# Fitting a minibinder to a Knr4/Smi1-like protein

An acidic surface poses a chemical problem: its carboxylates are comfortable in water, and a binder that covers them must offer hydrogen bonds or opposite charges in return. The target here, a Knr4/Smi1-like domain-containing protein from Bacillaceae, presented such a site, with aspartates and glutamates interspersed among aromatic and aliphatic side chains.

Target sequence: MYMAFIEQTLTGLKNRLDEKFSMIVSRPEGENGQVVCSFNEPATMEQIREFEMDTNWILPKDFIEFLLLHNGCTIFDTLDEGENIGGGLEIYSLEEIKSTYEDLQTDEAFIPIGSVLEHFLVISIKRLNEQNPNYLMISSIPAEELFEPLELNFELFLDRYIVSQGDNFWSWPVYTAENYYDLK

Starting minibinder: MTIEELREAFLDLVDNSDDVSPKFKRRIKNEYERRKDKLKEGFDEDTTIKALEFEFKWKARQLEKYKR

Structure prediction before any mutation:
Amino acid sequence: MYMAFIEQTLTGLKNRLDEKFSMIVSRPEGENGQVVCSFNEPATMEQIREFEMDTNWILPKDFIEFLLLHNGCTIFDTLDEGENIGGGLEIYSLEEIKSTYEDLQTDEAFIPIGSVLEHFLVISIKRLNEQNPNYLMISSIPAEELFEPLELNFELFLDRYIVSQGDNFWSWPVYTAENYYDLK
Amino acid sequence: MTIEELREAFLDLVDNSDDVSPKFKRRIKNEYERRKDKLKEGFDEDTTIKALEFEFKWKARQLEKYKR
Repeated sequence: MYMAFIEQTLTGLKNRLDEKFSMIVSRPEGENGQVVCSFNEPATMEQIREFEMDTNWILPKDFIEFLLLHNGCTIFDTLDEGENIGGGLEIYSLEEIKSTYEDLQTDEAFIPIGSVLEHFLVISIKRLNEQNPNYLMISSIPAEELFEPLELNFELFLDRYIVSQGDNFWSWPVYTAENYYDLK
Repeated sequence: MTIEELREAFLDLVDNSDDVSPKFKRRIKNEYERRKDKLKEGFDEDTTIKALEFEFKWKARQLEKYKR
């Protein structure tokens, strides 16, 4: 029996995690690091429908499939001597999406669904309305609506992020994980 | 609030956040400072304040989420 692509991706990840949802990853310098994930409880279809009614948005099918498994998660936060110091991919719960959108105070047109380091991951409502499957955008300055297209949907983004073990494959010009932890 | 008053309020929030890793707090402070400097170089004061108010709220939620 086939599982949805999202479910296959998450099952593959969870099979690599230990009982504390952690694993060892290889870093570019050849050093090993430890990362940790967390997964929220599923959203219900009723919660998703209410969210769509409240916002007047229609969420893409692949993102809904994710929410029905987990209403938000974090993937590949850094563990430093047993402490979670962040730095991974955060995918927002429905509640966090709504709060974040309200805080952005933008004219549009983007649904904030997550972040990694200083970059903000959003769904382009314009691209959804155009039936463009490549609806994800990313920005380091989200409050200024300076978003660049990733040319991916959510399920492909998530799989690529997980397969690369948290590599910033979209080529972020300013920050790496090292830069976030070794500042003065 | 002025940019400096907002910054001081943010640093106070971070310093008073219990049960959050010191390295996580340092990351959060550094990100805020870098964002502030970048915004001040590229945007007017009103736009900078608006963007920093969002950054403040976003970081506040992260501090709550990353309690030990």

All structures and all shifts in binding came from computation, not from experiment. Each round edited the working design, meaning the best one so far. The binder had 68 residues, and every residue named with a higher number belongs to the target.

## Round 1: F24A and K57R

In the binder's second helix, Phe24 rested against target Ile85 and Gly86, while Lys57 in the third helix touched Asp103. With alanine and arginine in their places, predicted binding was much weaker, and the starting design was retained. The variant could not be placed reliably on the target. Alanine may have been too small to cover Ile85, although the arginine could also have been responsible.

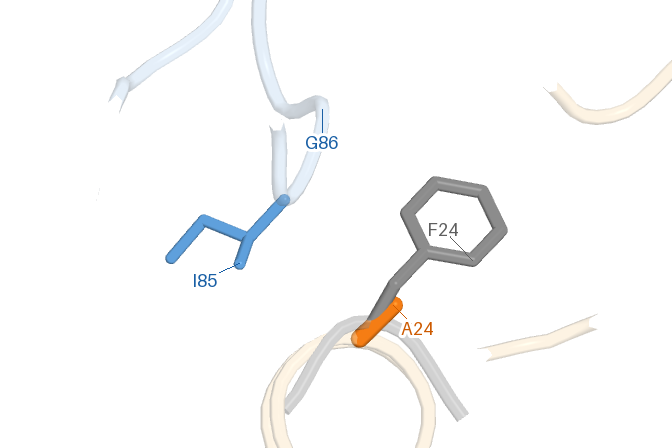
F24A beside target Ile85 and Gly86, with the old side chain gray, the new one orange and target residues blue. In every panel, a dashed line is a polar contact in that particular model; the text counts only contacts that most of the models share.

## Round 2: R35M

Arg35, in helix 2, lay against target Glu118 and hydrogen-bonded to the backbones of Glu118 and Ser140. Methionine left predicted affinity essentially unchanged and was not adopted. It leaned on Ile141 instead, while binder Ser21 lost its bond to Glu83. Nonpolar contact apparently made up for the lost polar ones.

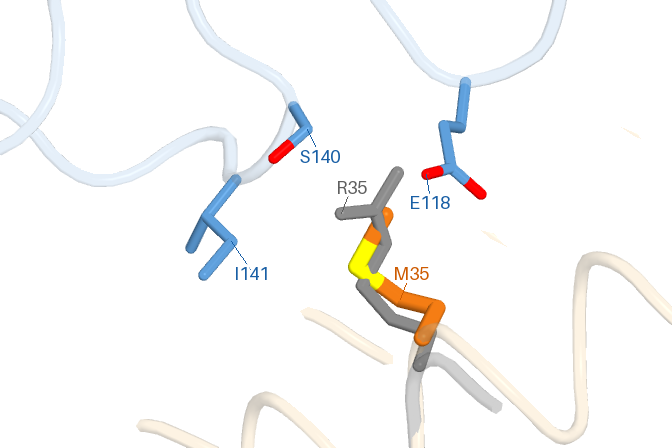
R35M with target Glu118, Ser140 and Ile141.

## Round 3: R61Y

From helix 3, Arg61 formed a hydrogen bond to target Thr100 and a salt bridge with Asp103. The tyrosine variant scored far below the working design and was dropped. Tyr61 turned to Glu96, touching and hydrogen-bonding to it, and binder Trp58 traded its bond to Tyr92 for simple packing. A neutral ring was probably a poor substitute for a positive charge beside Asp103.

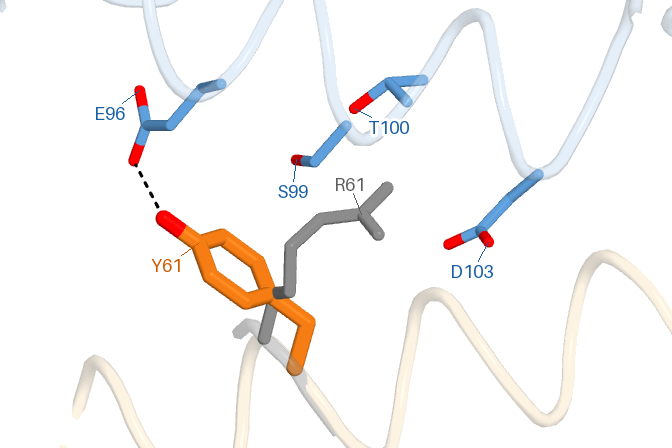
R61Y with target Glu96, Ser99, Thr100 and Asp103.

## Round 4: E31Q and W58F

Glu31, in helix 2, grazed target Leu117, Glu118 and Tyr180. Trp58, in helix 3, hydrogen-bonded to Tyr92 and lay against Ser115 and Phe120. Predicted affinity was higher with the two edits, and both entered the working design.

Phe58 nestled against Tyr92 and Phe120, Gln31 just reached Glu118, and binder Lys23 gained a salt bridge with Glu81. The smaller ring may have suited the aromatic patch, or removing a negative charge near Glu118 may have eased repulsion.

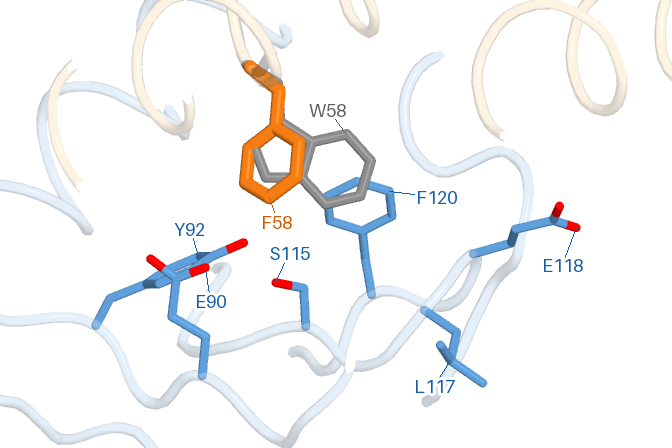
W58F among target residues including Tyr92, Ser115 and Phe120.

## Round 5: R61Q and K65Q

Two helix 3 residues became glutamine: Arg61, which paired with target Asp103, and Lys65, which paired with Glu90 and Glu96. Predicted binding was far weaker, so neither edit was kept. No dependable model of the complex emerged. Glutamine can donate hydrogen bonds but cannot form salt bridges, suggesting that charge mattered at one or both positions.

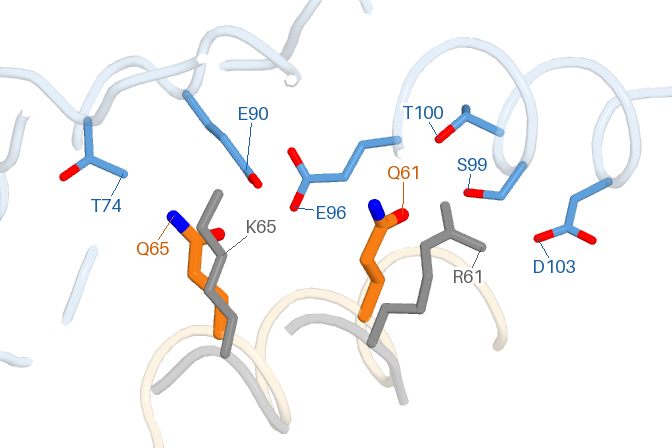
R61Q and K65Q with target residues including Glu90, Glu96 and Asp103.

## Round 6: T47Y and K65H

Thr47, early in helix 3, touched target Glu144, and Lys65 bridged Glu90 and Glu96 near the helix's other end. The pair of edits gave much lower predicted affinity and was discarded. The binder's placement became uncertain. Histidine, short and mostly neutral, probably could not replace the lysine's salt bridges, though the bulky tyrosine may have contributed.

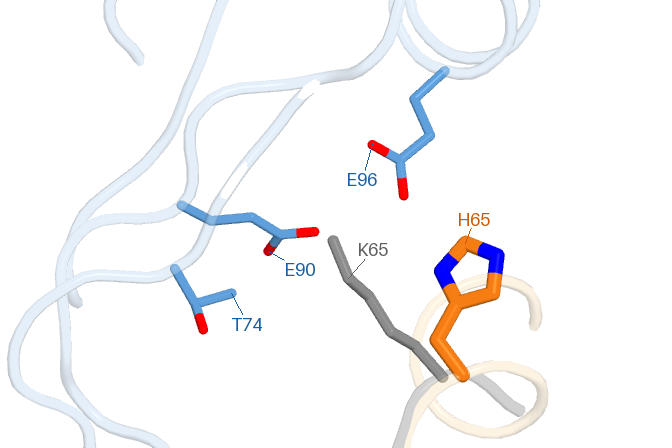
K65H, overlaid on the earlier design's pose, with target Thr74, Glu90 and Glu96.

## Round 7: R27Q, R35Y and Y66M

Both helix 2 arginines hydrogen-bonded to target backbone, Arg27 at Ile85 and Gly86, and Arg35 at Ser140. Tyr66, in helix 3, bonded to Asp77 and covered Asn84 and Gly86. This variant scored far below the working design and was set aside. It had no trustworthy docked structure, so blame could not be assigned, but disturbing several hydrogen bonds while removing positive charge was a plausible cause.

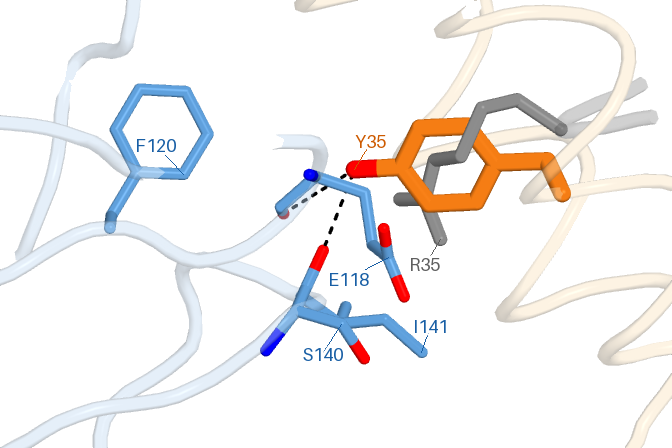
R35Y with target Glu118, Phe120, Ser140 and Ile141.

## Round 8: S21Q, R34F and R61E

Ser21, in a binder loop, hydrogen-bonded to target Glu83, while Arg34 in helix 2 paired with Glu118 and Arg61 with Asp103. Predicted affinity fell sharply with these edits, and the working design stood. The model settled on no clear arrangement. Glu61 was a natural suspect, because it would put a negative charge next to Asp103.

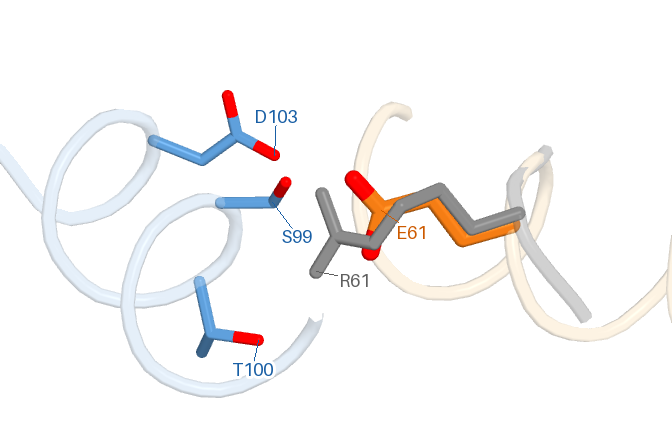
R61E, overlaid on the earlier design's pose, with target Ser99, Thr100 and Asp103.

## Round 9: L39F and F58M

Leu39, in helix 2, contacted target Ile141, and Phe58 sat against Tyr92 and Phe120. Predicted binding was weaker after the edits, which were not retained. Phe39 still met Ile141, and Met58 kept both aromatic partners and added Thr100, but binder Arg61 lost its salt bridge with Asp103. That loss, or the exchange of a rigid ring for a flexible chain, may have outweighed the added packing.

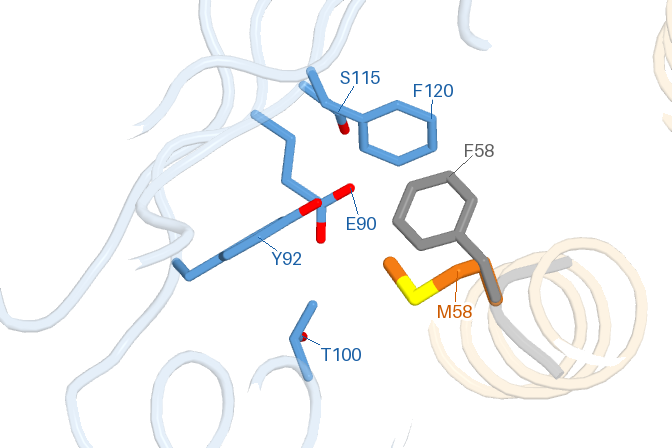
F58M with target residues including Tyr92, Thr100 and Phe120.

## Round 10: F58V and R61S

These edits shortened neighbors on helix 3: Phe58, on target Tyr92 and Phe120, and Arg61, which reached Ser99, Thr100 and Asp103. The result was far lower predicted affinity, and both original residues stayed. No convincing complex was obtained. Valine and serine were probably too short to span the distance to those partners.

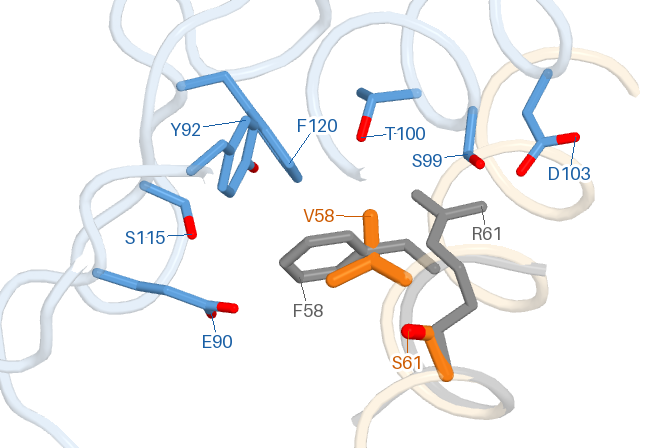
F58V and R61S, overlaid on the earlier design's pose, with target residues including Tyr92, Asp103 and Phe120.

## Round 11: S21H and R35Q

Ser21 bonded to target Glu83, and Arg35 lay along Glu118 while bonding to the Ser140 backbone. With histidine and glutamine, the variant scored above the working design and replaced it.

His21 hydrogen-bonded to Asp80 and rested on Glu83 and Ile85. Gln35 preserved the backbone bond and touched Ile141. Binder Lys23 and Lys65 lost their salt bridges to Glu81 and Glu96, respectively. Both new residues offered fresh packing along with a hydrogen bond, so either could explain the gain.

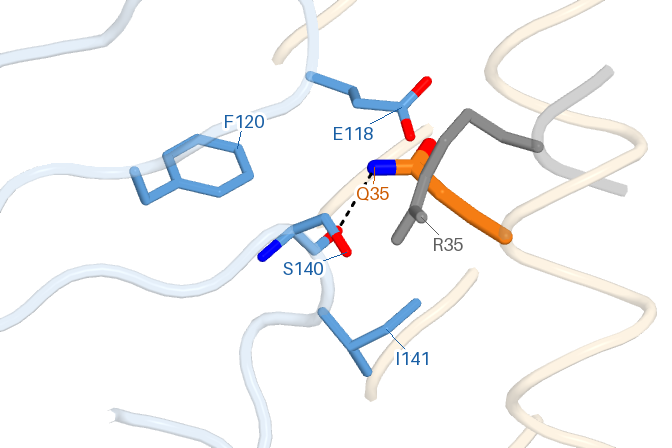
R35Q with target Glu118, Phe120, Ser140 and Ile141.

## Round 12: Q62K

Gln62, in helix 3, hydrogen-bonded to target Glu90. Lysine here made predicted binding much weaker and was rejected. With no reliable structure, the contacts offered no explanation. Binder Lys65 already paired with Glu90 and Arg61 was adjacent, so another cation may have crowded them. Opposite charge alone was evidently not enough.

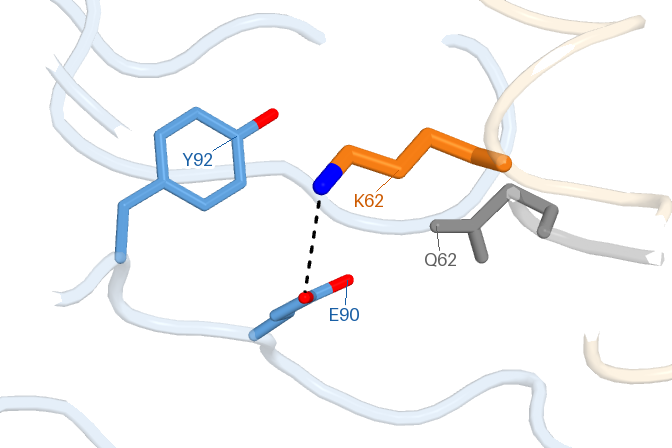
Q62K with target Glu90 and Tyr92.

## Round 13: F24V, K50R and E55L

Phe24 now touched target Gly86. In helix 3, Lys50 had no consistent partner, and Glu55 lay against Phe120 and Pro142. Together the edits raised predicted affinity, and all three were carried forward.

Val24 met Ile85, Arg50 brushed Gln105, and Leu55 took over the glutamate's partners. Sparing a carboxylate from burial against nonpolar residues was a likely benefit, although no variant tested that edit alone.

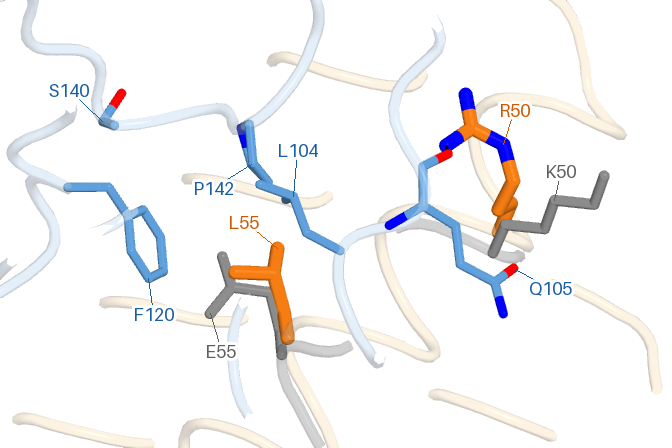
E55L and K50R with target residues including Gln105, Phe120 and Pro142.

## Round 14: R34M

Binder Arg34 formed a salt bridge with target Glu118. The methionine variant scored about level with the working design, which kept its arginine. Met34 simply lay against Glu118. The salt bridge may have been worth little overall, as is common when both charges can be well hydrated apart.

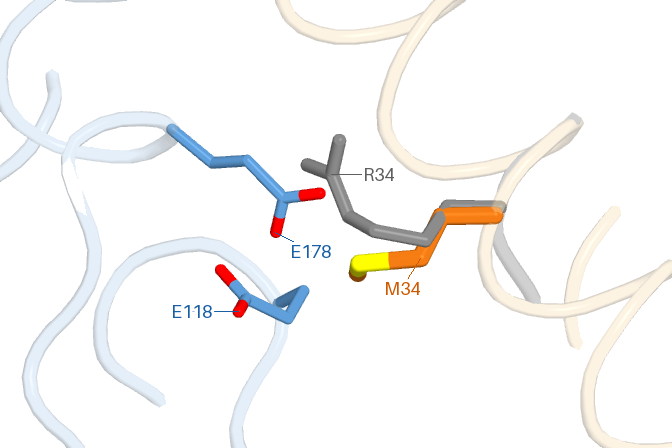
R34M with target Glu118 and Glu178.

## Round 15: R50L, L55F and Y66L

Along helix 3, Arg50 skimmed target Gln105, Leu55 covered Phe120 and Pro142, and Tyr66 engaged Asp77, Asn84 and Gly86. Predicted binding weakened greatly, and the edits were abandoned.

The binder shifted on the target. Leu50 found no lasting partner, Phe55 moved to Glu118, and Leu66 only grazed Ile85 and Gly86. Losing the tyrosine's bond to Asp77 and forcing a larger residue into position 55 were both plausible causes.

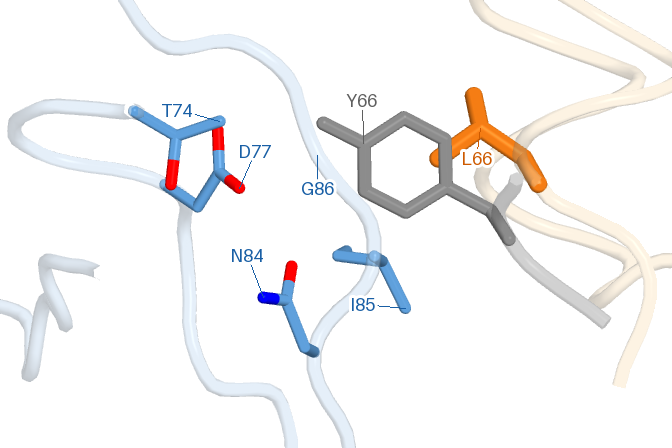
Y66L with target residues including Asp77, Asn84 and Gly86.

## Round 16: R50M and F54Y

Arg50 made only glancing contact with target Gln105, whereas Phe54, a helical turn away, sat among Thr100, Asp103, Leu104, Phe120 and Pro142. Predicted affinity hardly moved, and the working design stayed as it was. Met50 had no regular contact, Tyr54 lay on Leu104 and Gln105, and binder Phe58 picked up Thr100 and Leu104. That neighboring ring may have compensated for the tyrosine's move.

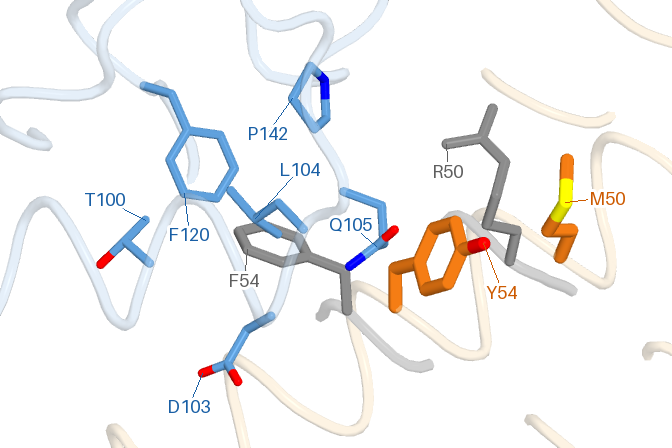
F54Y and R50M with target residues including Leu104, Gln105 and Phe120.

## Round 17: A51L

Ala51, in helix 3, made no persistent contact with the target. Predicted binding was stronger with leucine, which joined the working design. Leu51 lightly touched Leu104, Ile141, Pro142 and Ala143, and binder Arg50 gained a hydrogen bond to the Leu104 backbone. The longer side chain probably occupied a nonpolar gap that alanine had left open.

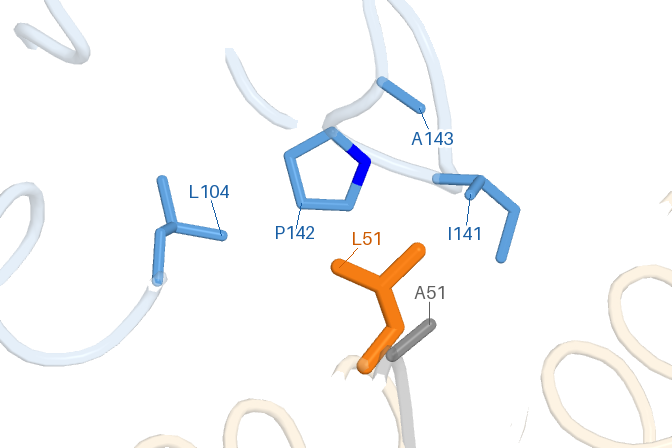
A51L with target Leu104, Ile141, Pro142 and Ala143.

## Round 18: K23L and F54R

Lys23, in helix 2, paired with target Asp80 and leaned on Ile85, while Phe54 occupied the patch around Leu104, Phe120 and Pro142. The edited binder scored below the working design and was not kept.

The binder's position changed. Leu23 retained only Ile85, and Arg54 contacted Leu104 and hydrogen-bonded to Gln105. That bond apparently did not repay the loss of the salt bridge and aromatic packing.

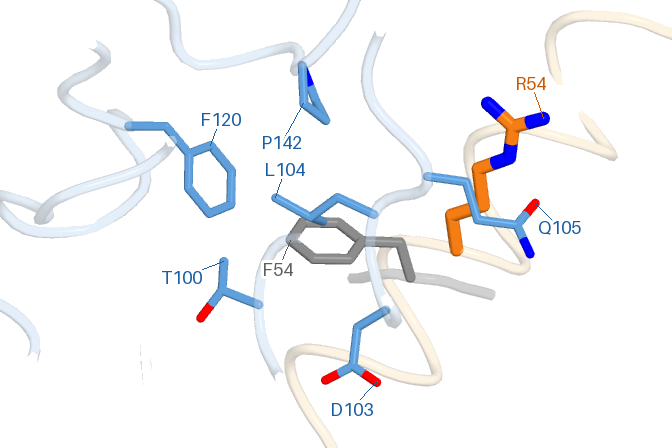
F54R with target residues including Asp103, Leu104, Gln105 and Phe120.

## The resulting design

The best design came from round 17 and carried S21H, F24V, E31Q, R35Q, K50R, A51L, E55L and W58F. Its predicted affinity was far higher than that of the start, and its interface was modelled with confidence.

Final sequence: MTIEELREAFLDLVDNSDDVHPKVKRRIKNQYERQKDKLKEGFDEDTTIRLLEFLFKFKARQLEKYKR

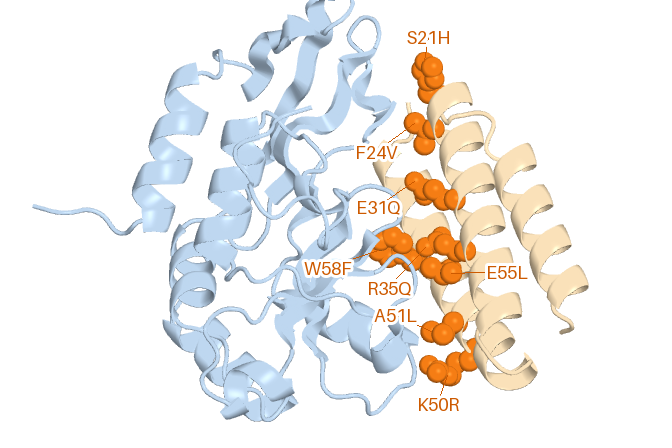
The whole final complex, with the target pale blue, the binder pale orange and side chains that differ from the start as orange spheres.

## What this target wants from a binder

The predictions favored a nonpolar face on helix 3, with phenylalanines at binder positions 54 and 58 and leucines at 51 and 55, covering target Tyr92, Leu104, Phe120 and Pro142. Beside it they favored specific polar partners: Arg61 for Asp103, Gln62 and Lys65 for Glu90, and Tyr66 for Asp77. Single edits supported the choices at 51, 61 and 62, while the others rested on combined edits.

Helix 2 and the preceding loop appeared more tolerant, since methionine could replace arginine at 34 or 35 with little predicted change. The best-scoring arrangement placed His21 and Lys23 at target Asp80, Val24 on Ile85, and neutral glutamines at 31 and 35 near Glu118.

The predictions argued against removing the charge at 61 or putting lysine at 62. Less directly, they disfavored replacing Lys65 or Tyr66, losing the rings at 54 and 58, and trimming position 24 to alanine. On this acidic target, they favored positive charge at particular carboxylates and well-fitted nonpolar side chains on the patch between them.